How does a binder cover a greasy patch that has charged groups around its edge? Burying nonpolar surface is generally favorable, but taking water away from a carboxylate has a cost. The target here, a response regulatory domain-containing protein from Roseiflexaceae, poses this problem at a site where isoleucines, a leucine and phenylalanines lie among acidic residues.

The target sequence is: MAQILIVEDAPDNRTIAELILLDAGHTVMSVGDGASALSVAASLQPDVILMDLSLPRLDGWEATRRLKENPATCGIPVIAFTAHALPNDLDRARAAGCDAVIAKPFEIDNFLRQIDRAIVQPLERSRGNERA

The starting minibinder, 70 residues long, is: SPEEKVERELFEAGKEYAEEKGFEVSDEEIREKVRRAMEFLSSSPKKLIKWGKKYLKKFVEEKLEREAAQ

The two are predicted to dock like this:
Amino acid sequence: MAQILIVEDAPDNRTIAELILLDAGHTVMSVGDGASALSVAASLQPDVILMDLSLPRLDGWEATRRLKENPATCGIPVIAFTAHALPNDLDRARAAGCDAVIAKPFEIDNFLRQIDRAIVQPLERSRGNERA
Amino acid sequence: SPEEKVERELFEAGKEYAEEKGFEVSDEEIREKVRRAMEFLSSSPKKLIKWGKKYLKKFVEEKLEREAAQ
């Protein structure tokens, strides 16, 4: 169970992703552009950011880079989603700082697994570091 | 084909839901929404139908609310 920020400018895509994530027991906030993503990530401190790589005013590559440059948000995992998940796109996503990439159309079970992996890593470290 | 069966089932569900709400939505608009859902999701036909129906119901509800507010 996690707080998830979706950055996607297509309302239909936001609705579908929200329905799936809410059914899985997560809480969701959605924004439609990269500028909103930067400000909301800083204030909300989501557990995971789902970033569309082709936003209209600030591309998802640049938004990701800015998130990773900002000390307030650089620790938040970013999962990119894109229509072009070729090997070159994976390298570019890694260079921009994305922690994972998911191809569109989403395979629903893989989508949920990738989110769970991003969430579990911080939670496990937190438990292991929890000290009296 | 399995894809054609999913498209038909989703289209018919969208039309039925709109009629149940007493709200008219054109065939073209429903087909466009079905296409968008299938372009966004990949899964077994069963899961596509499940999530596609939920999405179409929400689309119809939001369109009705939007037009009622105007």

All structures and effects on binding described here are computed, and none has been tested by experiment.

The site combines a helical face of the target, running from D12 through I16 and I20 to D23, with the K104–E107 loop and the neighboring I108 and D109. The binder meets it with helix 2, helix 3 and the loop between them. Each variant is built on the running best, initially the starting design, and its mutations are kept only if it does better.

The first variant is E39Y/Y55N. Binder E39, in helix 2, only grazes target P105, while Y55, in helix 3, lies against target D12, T15 and I16 and hydrogen bonds to D12. This variant is predicted to be a weaker binder than the running best. It cannot be placed reliably on the target, so its new contacts are unknown. Loss of the aromatic ring at 55 is a plausible cause, though the two mutations cannot be separated.

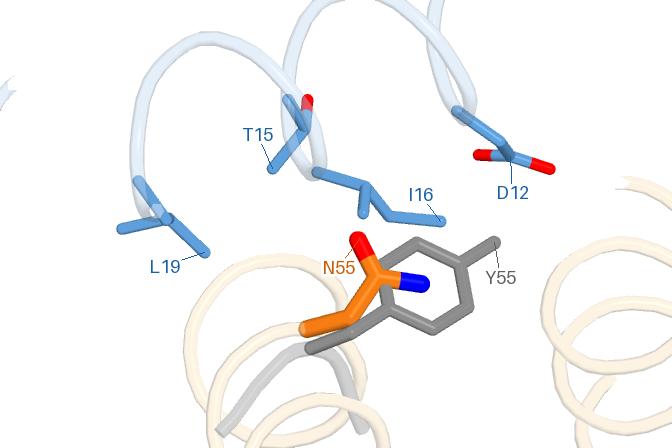
Y55N is shown near target D12, T15, I16 and L19, with the old side chain in gray, the new one in orange and target residues in blue. Dashes in these pictures mark polar contacts in a single prediction; the text goes by what most predictions agree on, which may be fewer bonds.

In A37D/S42Q, the binder's helix 2 alanine starts out just brushing target I16. Its loop serine rests on target P105 and makes backbone hydrogen bonds with F106 and I108. Engineered into the running best, the pair is expected to loosen binding. No dependable bound arrangement emerges. A carboxylate beside the target's nonpolar I16 may be costly, but the glutamine could also contribute.

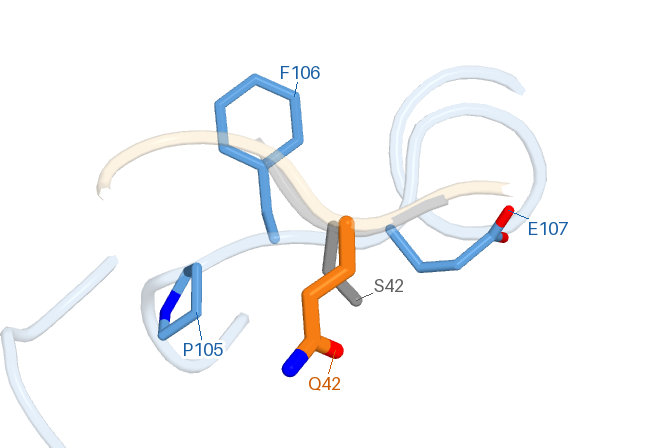
S42Q is shown beside target P105, F106 and E107.

L41K/S43N changes two binder loop residues: L41 contacts target I16, I20 and I108, and S43 also touches I108. Relative to the running best, the modeled pair seems to disfavor complex formation. The binding geometry becomes uncertain, and one reasonable suspicion is that lysine's charge is poorly accommodated among the isoleucines.

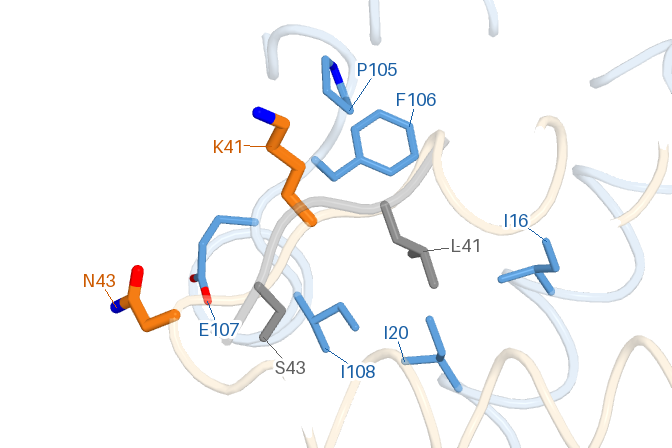
L41K and S43N are shown with target I16, I20 and P105 through I108.

K54F replaces a lysine in the binder's helix 3 that forms a salt bridge with target D23. The variant is computed to bind more weakly than the running best. The phenylalanine hardly reaches target L19, and binder F40 loses contact with target K104. A charge pair has apparently been traded for a ring with little to cover.

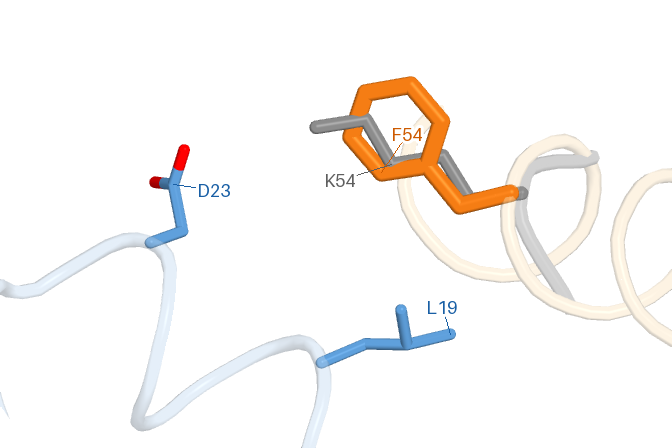
K54F is shown next to target L19 and D23.

E39N/K47Q alters the binder glutamate that skims target P105, along with a helix 3 lysine that pairs with target D109. In the running best, these mutations are predicted to tighten binding, and both are carried forward. N39 still only skims P105, and Q47 hydrogen bonds to D109. Binder S43 gains a hydrogen bond to the backbone of target I108, while S42 loses its own and L41 lets go of target I20. The loop may settle more favorably, but neither mutation can be credited alone.

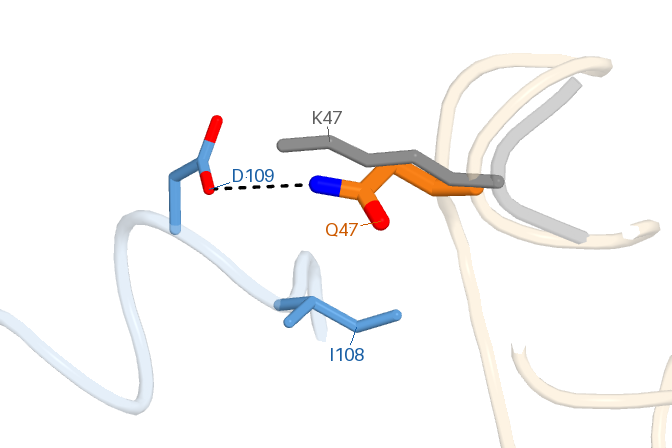
K47Q is shown with target I108 and D109.

K33S/L41S shortens two binder side chains. K33, in helix 2, forms a salt bridge with target D12, and L41 now touches target I16, F106 and I108. Compared with the running best, the pair appears in the model to disfavor the complex. S33 finds no lasting partner and S41 keeps only F106, although binder Q47 picks up target I108. Both the lost charge pair and the thinner nonpolar packing probably matter.

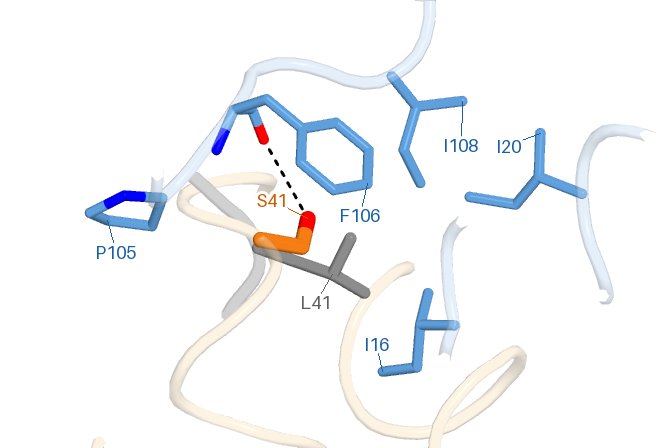
L41S is shown among target I16, I20, F106 and I108.

Y55W enlarges the binder ring that covers target D12, T15 and I16 and donates a hydrogen bond to D12. The prediction is a weaker binder than the running best. Tryptophan keeps those neighbors and adds target L19, but the hydrogen bond disappears and binder K58 loses its own contact with L19. The larger ring may displace a neighbor more than it adds useful packing.

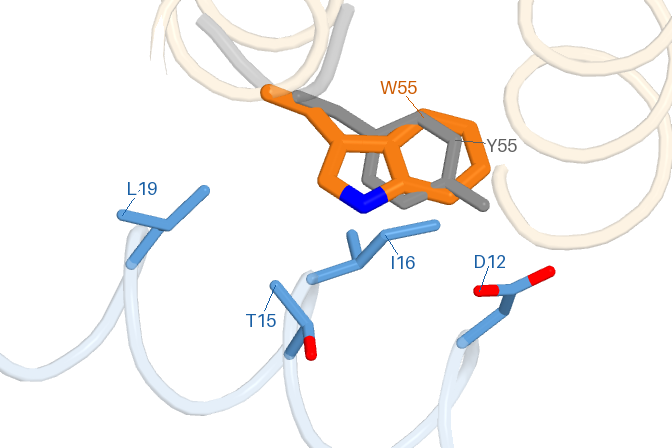
Y55W is shown against target D12, T15, I16 and L19.

Y55S keeps a hydroxyl at the same position while removing the ring that spans target D12, T15 and I16. Introduced into the running best, it loosens the modeled binding. Serine reaches only I16, and binder K58 again loses target L19. New contacts from binder S42 to the target's E107 backbone and from Q47 to target I108 seem unable to make up for the missing ring.

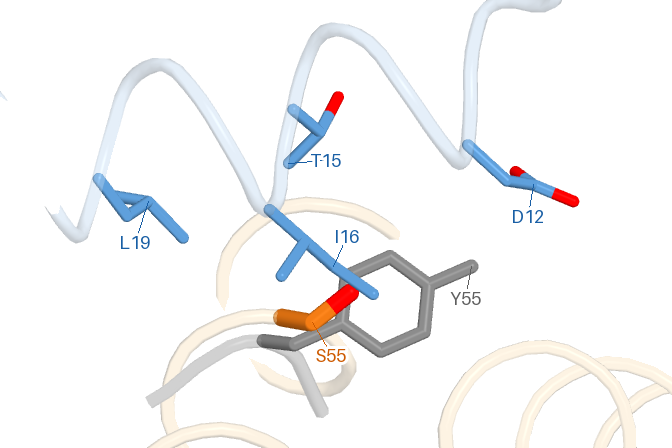
Y55S is shown with target D12, T15, I16 and L19.

S42H/Y55K replaces that same tyrosine together with the binder serine that sits on target P105 and bonds to the F106 backbone. Relative to the running best, the pair is predicted to disfavor complex formation strongly. There is no trustworthy bound structure to inspect. Lysine might in principle pair with target D12, but it is probably a poor substitute for a ring over I16, and the histidine's share is unknown.

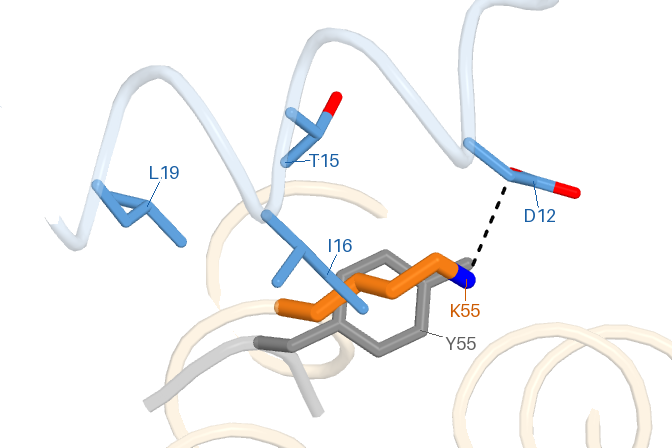
Y55K is shown near target D12, T15, I16 and L19.

F40W/K58V involves both contacting helices. Binder F40, in helix 2, nestles among target N13, I16, A17, F81, K104 and F106, with a backbone hydrogen bond to F106. K58, in helix 3, lies along target T15 and L19. This variant is expected to be a weaker binder than the running best. W40 exchanges N13 for T15, V58 retains only L19, and binder S43 loses both its packing and its hydrogen bond with target I108. The bulkier ring may shift the adjoining loop, though valine could share the blame.

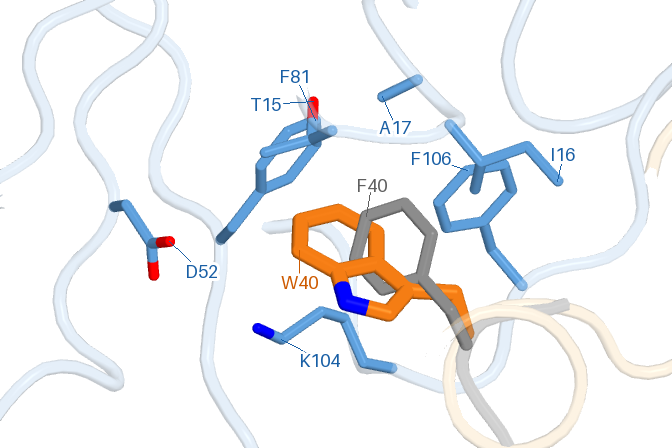
F40W is shown among target T15, I16, A17, F81, K104 and F106.

Y55F removes just the hydroxyl through which the binder tyrosine bonds to target D12 as it lies over T15 and I16. Engineered into the running best, the mutation is computed to tighten binding, and it is kept. Phenylalanine touches D12, T15 and I16 as before, without the hydrogen bond. That bond perhaps never repaid the cost of stripping water from both partners. Together with the tryptophan and serine results, this suggests that a well-fitting ring is what counts here.

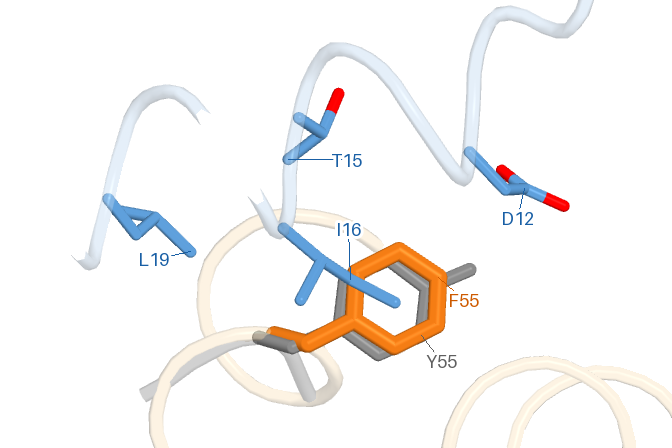
Y55F is shown against target D12, T15, I16 and L19.

S42K/F55E puts charges at the binder serine beside target P105 and F106 and at the ring over target D12, T15 and I16. Against the running best, the modeled pair seems to disfavor the complex by a wide margin. Its position on the target is unresolved. Glutamate would both remove the ring and bring a negative charge near D12, a likely penalty whatever the lysine does.

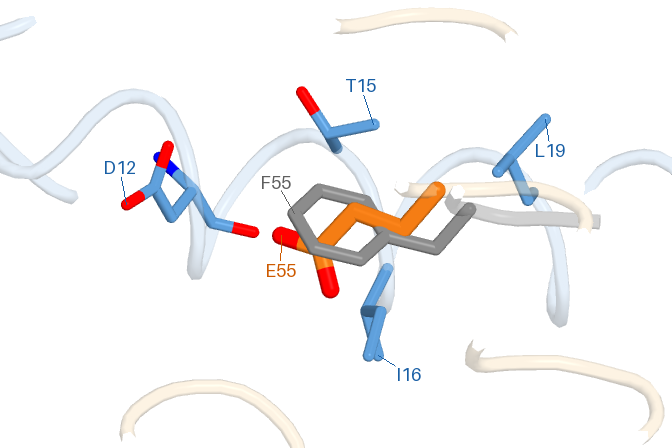
F55E is shown beside target D12, T15, I16 and L19.

S42D/W51F changes the same serine on target P105 and a helix 3 tryptophan that contacts target L19, I20, D23 and I108. The variant is predicted to be a stronger binder and becomes the running best. Both new residues keep their predecessors' contacts, including the backbone bond from position 42 to target F106. Binder K50 gains a salt bridge with target D23, and Q47's hydrogen bond to target D109, which comes and goes between models, returns. The smaller ring may give these neighbors room, but its effect is not isolated from the aspartate's.

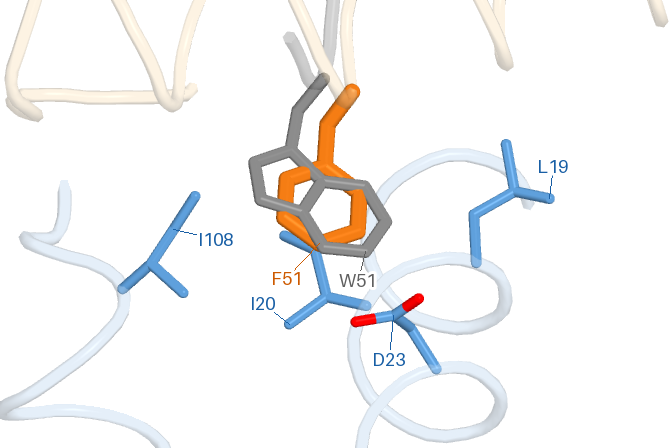
W51F is shown with target L19, I20, D23 and I108.

L41N/S43A revisits the binder loop, where L41 touches target I16, F106 and I108, and S43 leans on I108 and bonds to its backbone. Built into the running best, the pair is expected to loosen binding greatly. N41 no longer reaches I16 and A43 cannot make the hydrogen bond, although binder F40 gains target A17. A polar amide in a nonpolar spot and the missing hydroxyl are both plausible causes.

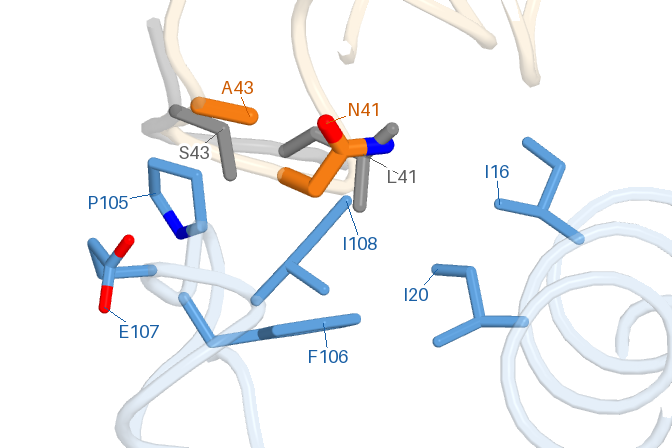
L41N and S43A are shown near target I16, I20 and P105 through I108.

F40Y/F55Y adds a hydroxyl to two binder rings, the first enclosed by target N13, I16, F81, K104 and F106, the second lying on target D12, T15 and I16. Relative to the running best, this is computed to disfavor complex formation. Y40 loses F81, and Y55 regains its bond to D12 while binder K33 stops packing against that aspartate. Tyrosine has already fared less well than phenylalanine at 55, so a separate penalty at 40 is possible but unproven.

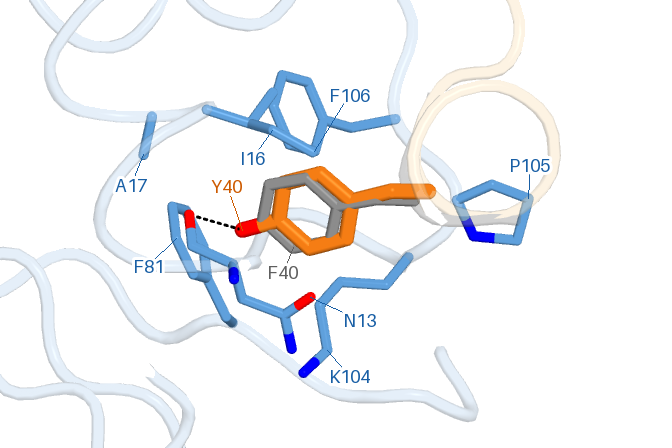
F40Y is shown among target N13, I16, F81, K104 and F106.

K33Q/K58N neutralizes two binder lysines, one salt-bridged to target D12 and the other resting on target T15. The variant is predicted to be a far weaker binder than the running best. Q33 scarcely meets D12, whereas N58 keeps T15. Binder F40 picks up target D12 and loses its packing with F81, K104 and F106. The lysines may therefore help hold the binder in the orientation that seats this ring.

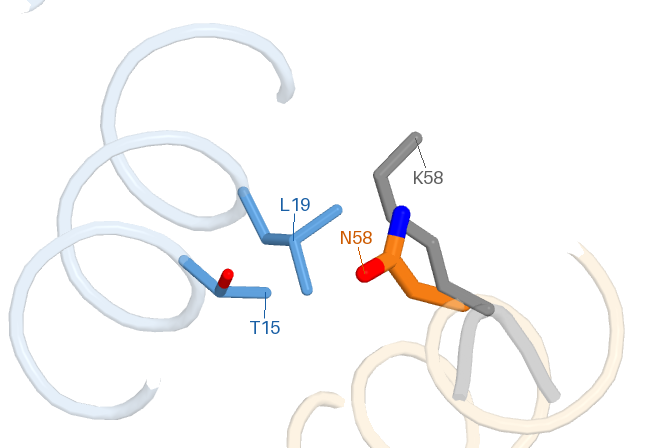
K58N is shown next to target T15 and L19.

The best design overall carries E39N/S42D/K47Q/W51F/Y55F. It is predicted to bind far better than the starting design, and its interface is modeled with confidence.

Its sequence is: SPEEKVERELFEAGKEYAEEKGFEVSDEEIREKVRRAMNFLDSSPKQLIKFGKKFLKKFVEEKLEREAAQ

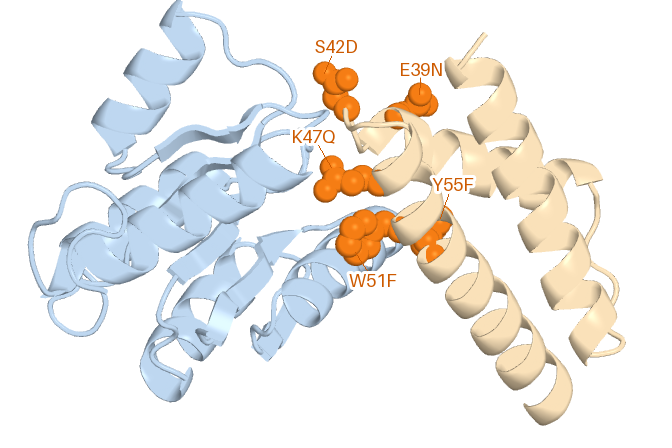
The whole final complex is shown with the target in pale blue, the binder in pale orange and the side chains that differ from the start as orange spheres.

Against this target, the predictions favor a nonpolar center built from moderately sized side chains. Binder F40 reaches toward target F81 and F106, L41 bridges target I16 and I108, F51 covers target L19 and I20, and F55 lies over target T15 and I16. The evidence is cleanest at 55, where phenylalanine outperforms tyrosine, which in turn outperforms tryptophan and serine. The preferences at 40, 41 and 51 rest on paired mutations.

Around that center, the favored design meets the target's acids with positive or hydrogen-bonding partners: K33 and R36 for target D12, K50 for target D23, and neutral Q47 for target D109. It also retains K54 and K58. Its loop holds the target's main chain, through the backbone of D42 at F106 and the hydroxyl of S43 at I108. The predictions argue against putting charged or small polar residues at binder positions 41 and 55, enlarging the rings at 40 and 55, or removing the lysines near target D12, T15 and D23.